The starting design was a 73-residue minibinder whose three helices lay across strands and loops of a metallo-beta-lactamase domain-containing protein from Enterobacteriaceae. All structures and binding outcomes described here were computed, not measured.

Target sequence: MITLCKACGTSYEIADTHPTHCPICEDERQYVPASGQQWVDFDALRASHTNKWQQHDDSLLSFRTVPDFAIDQRAFILRTPEGNILWDCIPTLDDATKTLIHSLGGLKAIAISHPHYYSTMQDWAAEFNAPHLPS

Starting binder sequence: GDVLELFMLLYELMKRIARKYGDPELLEEIEERYMGSRMYMESFEEDEKNREELESLFEKIKRFDEALKEDFN

The binder's first helix rested on a largely hydrophobic surface including target Leu60, Leu78 and Leu133. Its second helix formed salt bridges with target Arg74 and Asp88, and the following loop reached the target's C-terminus. The third helix ran past target Pro131, Ile85 and Glu82. Each design was made from, and compared with, the best sequence so far, called the parent sequence.

The first design combined Arg33Lys, Tyr40Phe and Asp47Ser. In the binder's second helix, Arg33 had paired with target Asp88 and Tyr40 had hydrogen-bonded to target Tyr118, while loop residue Asp47 had bonded to target Ser135. The design was predicted to bind worse. Lysine kept the salt bridge, but phenylalanine and serine lost their predecessors' hydrogen bonds, a plausible source of the decline.

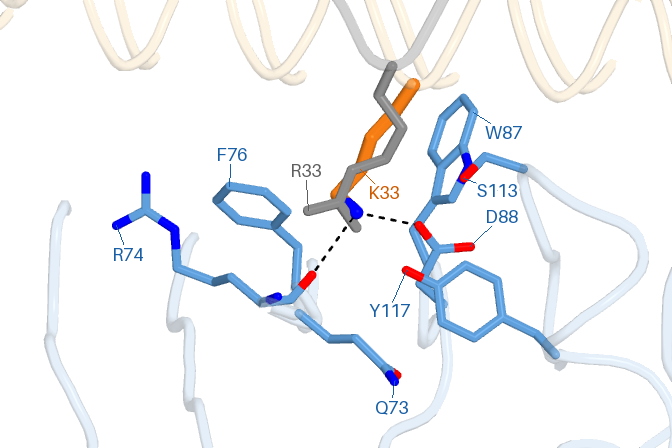
Arg33Lys is shown with the old side chain in gray, the new one in orange, and target residues including Arg74, Trp87 and Asp88 in blue. These views use one predicted model apiece and draw its polar contacts as dashes; some don't hold up in repeat predictions, and the text doesn't count them.

Next came Tyr21Met, Leu26Asp and Asp47Val. Binder Tyr21 and Leu26 had both touched target His56, the leucine also met target Phe76, and the aspartate had held target Ser135. The set was predicted to be strongly deleterious. No reliable binding geometry emerged, though a charge against an aromatic surface may have been costly.

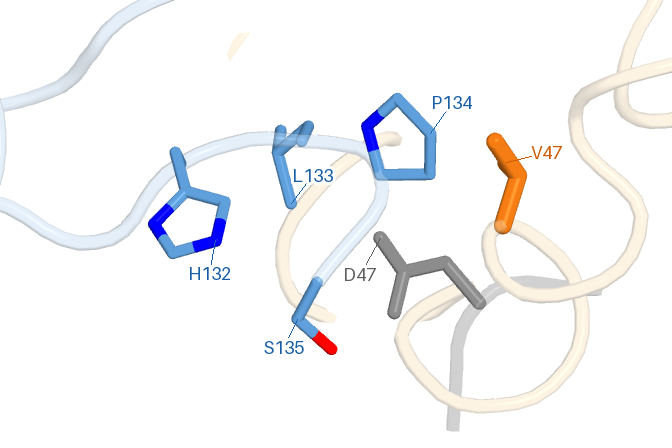
Asp47Val is shown near target Leu133, Pro134 and Ser135.

Ile17Glu, Leu26Met and Phe58Glu altered one residue in each helix. The isoleucine had contacted target Asp57 and Leu60, the leucine target His56 and Phe76, and the phenylalanine had grazed target Leu133. Predicted binding was worse, and the binder's placement was uncertain. Replacing two hydrophobic residues with glutamate might have harmed the interface or the binder's own fold.

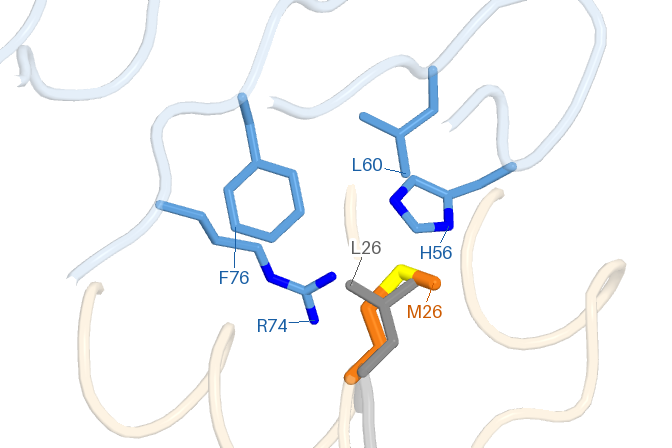
Leu26Met appears beside target His56 and Phe76.

Another design carried Leu10Ala, Glu29Gln and Tyr40Asp. Binder Leu10 had brushed target Leu78 and Ala111, Glu29 had paired with target Arg74, and Tyr40 had covered target Ser113 through Pro115. It was predicted to bind far worse. Without a dependable complex, the loss of a charge pair and of aromatic packing remained only possible explanations.

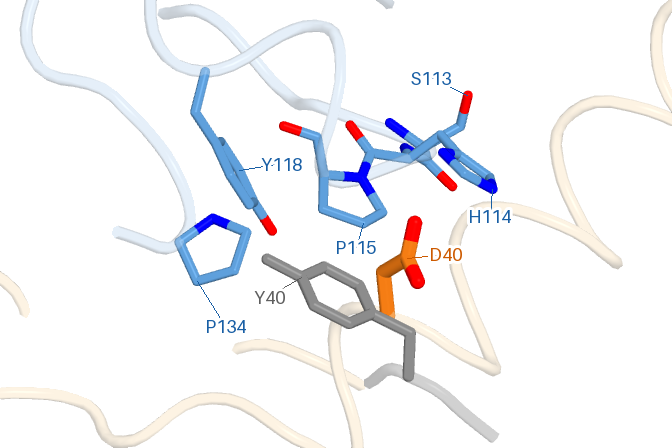
Tyr40Asp is drawn with target His114, Pro115 and Tyr118.

Ile30Trp alone enlarged a second-helix residue that had rested against target Trp87. The mutation was predicted to be strongly deleterious. The binder could not be placed with confidence, perhaps because the bulky indole did not fit there.

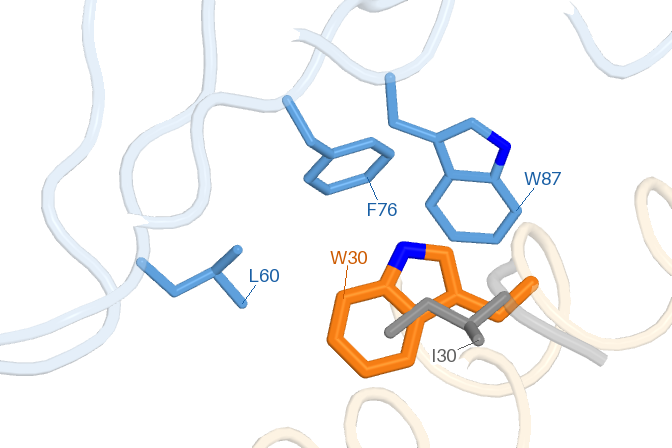
Ile30Trp is shown with target Leu60, Phe76 and Trp87.

Leu26Glu, Leu57Pro and Lys60Met followed. Binder Leu26 had lain on target His56 and Phe76, while in the third helix Leu57 had met target Ile85 and Lys108, and Lys60 had met target Glu82. The prediction was for much worse binding, with no trustworthy arrangement of the chains. Proline tends to break helices, and an acid at binder position 26 was again a suspect.

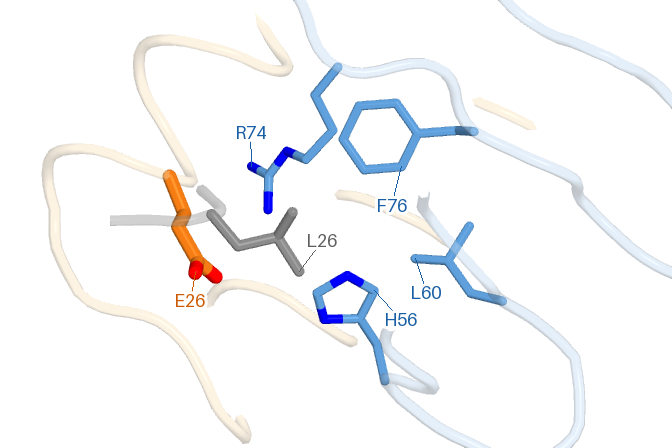
Leu26Glu appears near target His56, Arg74 and Phe76.

Ser37Ala and Tyr40Trp changed residues facing the target's Ser113 loop, and the accompanying Lys49Leu changed one touching target Ser135. Together they were predicted to be deleterious. The modeled complex was too uncertain to show why.

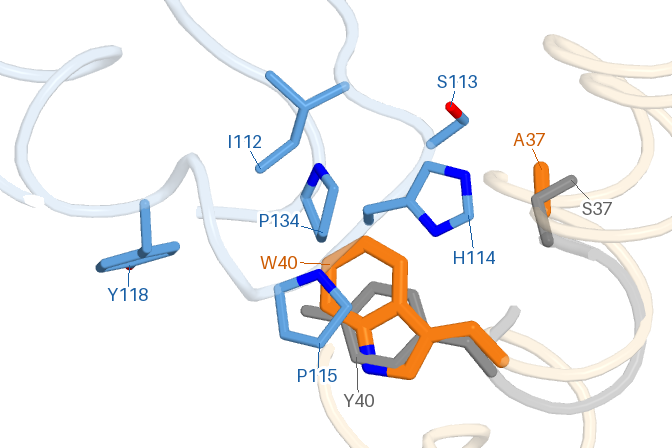
Tyr40Trp and Ser37Ala are shown with target Ser113, His114 and Pro115.

Phe44Leu replaced a binder loop residue that had leaned on target Pro134. It was predicted to be neutral and was not kept. Leucine reached the same proline, suggesting that this contact did not need an aromatic ring.

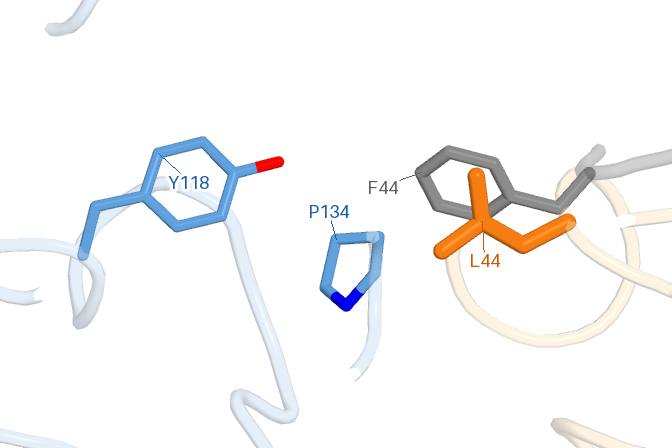
Phe44Leu is drawn with target Tyr118 and Pro134.

Lys60Ile removed a charge from the third helix, where the lysine had touched target Glu82 without forming a salt bridge. This mutation was predicted to be beneficial and entered the parent sequence. Isoleucine contacted target Thr80, Glu82 and Lys108. It probably suited the nonpolar portions of those side chains, and may also have relieved repulsion from the target lysine.

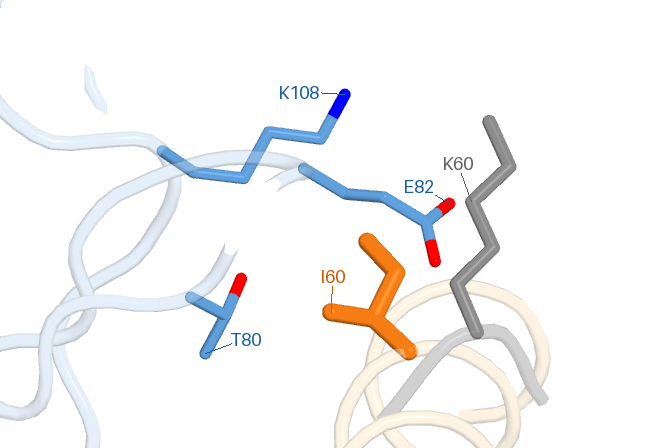
Lys60Ile is shown among target Thr80, Glu82 and Lys108.

The next design introduced Leu26Thr, Tyr40Thr and Phe64Thr. The leucine had touched target His56 and Phe76, the tyrosine target Ser113 through Pro115 and Tyr118, and the phenylalanine target Ser59, Leu78, Thr80 and Pro81. It was predicted to bind far worse. Binder Thr26 kept its neighbors and added a hydrogen bond to target Arg74, but Thr40 retained only target Pro115, and Thr64 scarcely reached the surface. Losing two broad aromatic contacts likely outweighed the polar gains.

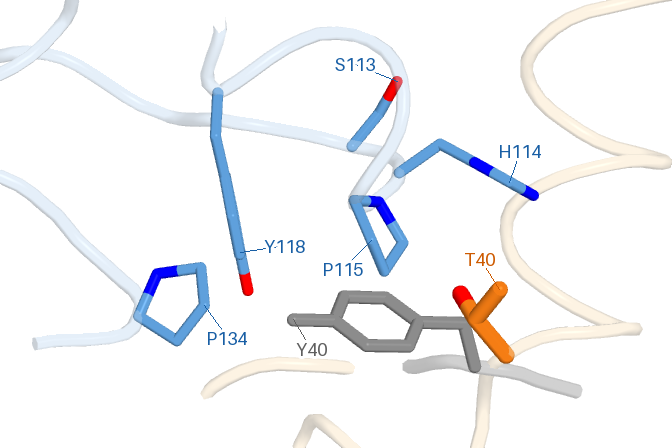
Tyr40Thr appears with target His114, Pro115 and Tyr118.

Glu29Arg and Glu53Tyr replaced the binder's salt-bridge partner for target Arg74 and a third-helix residue lying against target Pro131. The pair was predicted to be strongly deleterious. No reliable complex resulted, but setting one arginine opposite another could have turned attraction into repulsion.

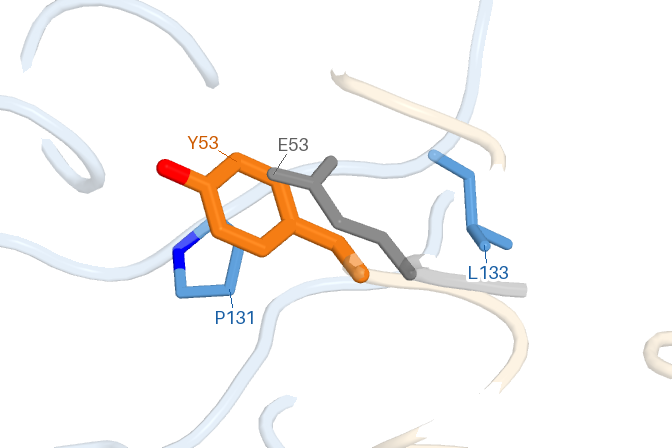
Glu53Tyr is shown near target Pro131 and Leu133.

Leu13Glu, Leu57Ser and Phe64Tyr came together. Binder Leu13 had contacted target Leu78, Leu57 had contacted target Ile85, Ala109 and Leu133, and Phe64 had covered the patch around target Thr80. Predicted binding fell sharply. The binder shifted, leaving its Ser57 and Tyr64 without stable contacts and its Glu13 against target Leu78. The more polar face probably matched these hydrophobic strands poorly.

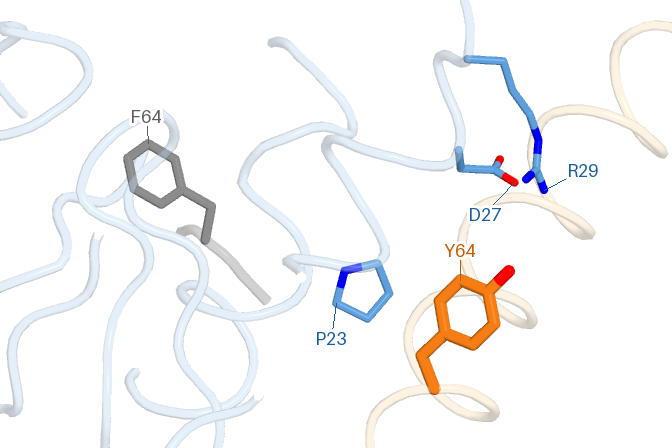
Phe64Tyr is shown with target Pro23, Asp27 and Arg29, with the old binder superimposed on the new pose.

Lys20His and Phe44Val changed a first-helix residue with no persistent target contact and the loop residue resting on target Pro134. The design was predicted to bind better, and both mutations were carried forward. Histidine only grazed target Asp57, and valine made slight contact with the proline, so the interface did not explain the gain.

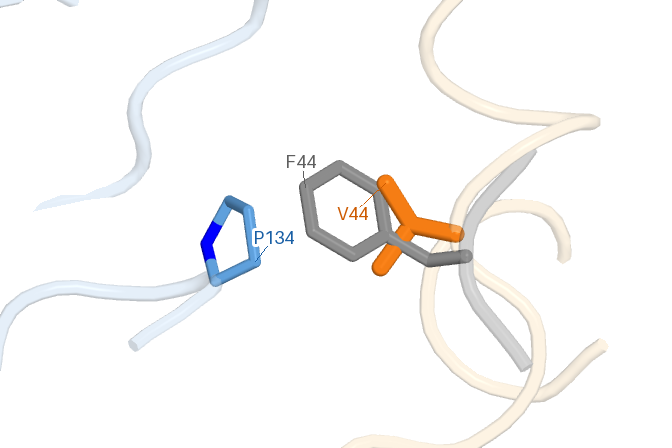
Phe44Val is drawn beside target Pro134.

Phe7Glu, Tyr21Arg and Gly36Gln were then combined. In the first helix, the phenylalanine had lain along target Ala111 through Ser113 and the tyrosine against target His56; in the second, the glycine had brushed target His114. The combination was predicted to be beneficial and became the parent sequence. Binder Glu7 hydrogen-bonded to target Trp87, while Arg21 formed a salt bridge with target Asp57 and bonded to the backbone of target His56. The glutamine stayed peripheral. The new polar pairings plausibly helped, although no mutation was tested alone.

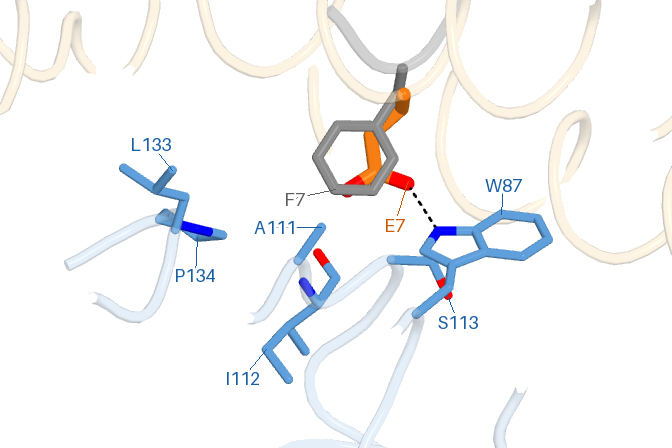
Phe7Glu is shown with target Trp87, Ala111 and Ser113.

Asn50Asp, Glu59Asn and Ile61Leu all lay in the third helix. The original asparagine had touched target Leu133 and hydrogen-bonded to target Ser135, the glutamate had lacked a regular partner, and the isoleucine had met target Ile85. The predicted effect was neutral, so the parent sequence stood. Aspartate added a bond to the backbone of target Ser135, while the other two positions behaved as before. An extra hydrogen bond thus did not guarantee a better prediction.

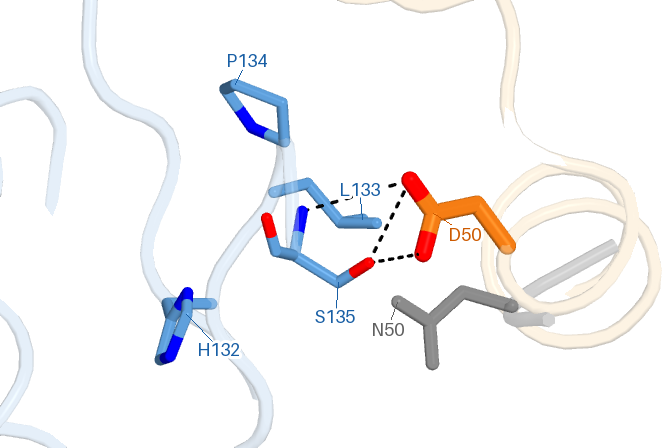
Asn50Asp appears near target Leu133 and Ser135.

Asn50Asp was also tried with Ile30Leu and Ala67Gln. Binder Asn50 had bonded to target Ser135, Ile30 had touched target Trp87, and Ala67 had made no lasting contact. This design was predicted to bind better, and all three mutations were kept. Leucine now rested on target Phe76, aspartate again gained the backbone bond, and glutamine remained unengaged. Since Asn50Asp had also appeared in a neutral design, repacking at binder position 30 was a plausible but unproven contributor.

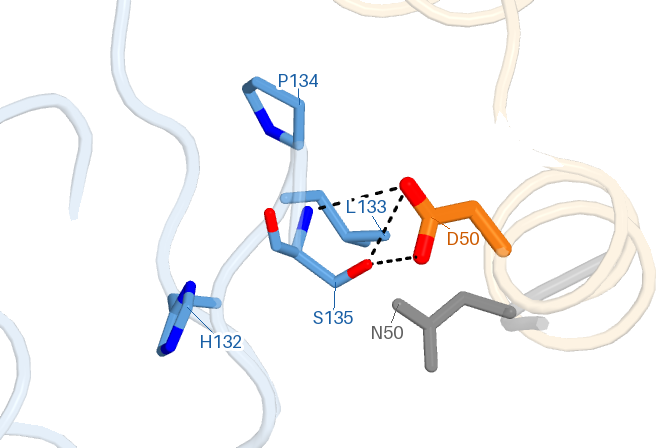
Asn50Asp is drawn with target His132 through Ser135.

Glu7Tyr and Arg19Glu replaced the binder's hydrogen-bond partner for target Trp87 and a first-helix residue without a consistent contact. They were predicted to be deleterious. Tyrosine bonded to the backbone of target Ile112 and Ser113, but the tryptophan bond vanished, and binder Leu6, Leu10 and Met14 lost some packing. The larger ring may have disturbed how the helix sat.

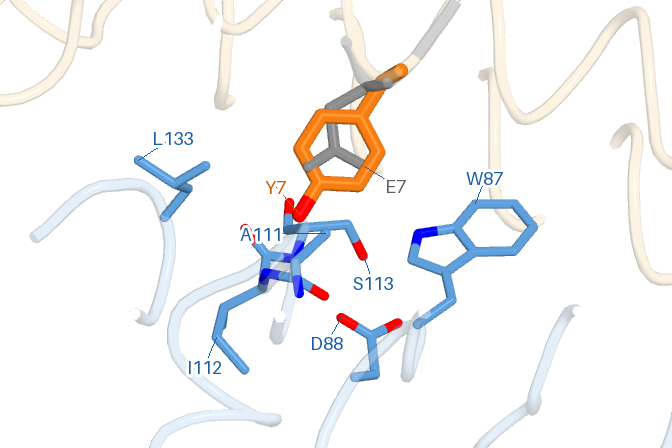
Glu7Tyr is shown with target Trp87, Ile112 and Ser113.

Glu7Tyr was paired instead with Glu53Leu. Binder Glu7 had contacted target Trp87 and Ser113, and binder Glu53 had touched target Pro131 and Leu133. The design was predicted to bind worse. Leucine preserved its position's contacts, whereas tyrosine traded the tryptophan bond for backbone bonds to target Ile112 and Leu133. First-helix packing was lost again, pointing to the shared tyrosine as the likely cause.

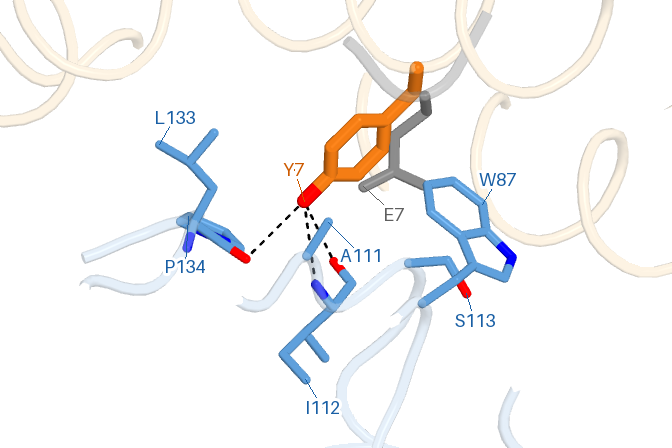
Glu7Tyr appears with target Trp87, Ile112 and Leu133.

The best design overall carried Phe7Glu, Lys20His, Tyr21Arg, Ile30Leu, Gly36Gln, Phe44Val, Asn50Asp, Lys60Ile and Ala67Gln. It was predicted to bind far better than the starting design, with a confidently modeled interface.

Final binder sequence: GDVLELEMLLYELMKRIARHRGDPELLEELEERYMQSRMYMESVEEDEKDREELESLFEIIKRFDEQLKEDFN

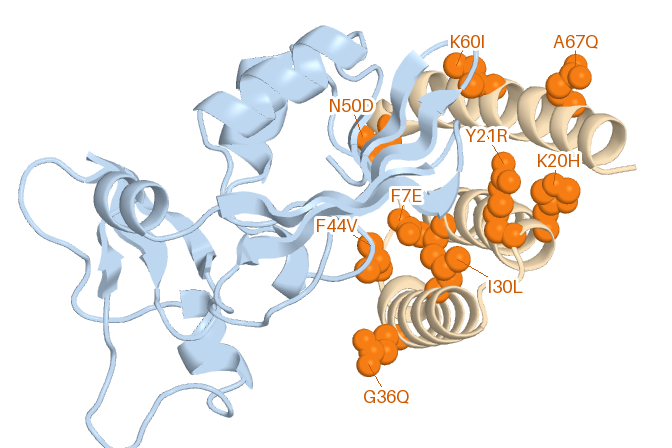
The final complex is shown with the target in pale blue, the binder in pale orange, and side chains that differ from the start as orange spheres.

For this target, the predictions favored a hydrophobic binder face, with Leu13, Met14, Ile17, Leu26, Leu30, Leu57 and Phe64 covering target Leu60, Phe76, Leu78, Ile85 and Trp87. They also favored isoleucine over lysine at binder position 60, and retaining binder Tyr40 over target His114 and Pro115. Polar residues fitted where they had partners: binder Glu7 with target Trp87, Arg21 with target Asp57, Glu29 with target Arg74, Arg33 with target Asp88, and Asp50 with target Ser135. Binder position 44 tolerated smaller aliphatic side chains.

The predictions disfavored tryptophan at binder position 30. Less certainly, because the mutations came in groups, they also argued against acids at binder positions 13, 17 and 26, proline or serine at 57, small polar replacements at 40 and 64, loss of the negative charge at 29, and tyrosine in place of glutamate at 7.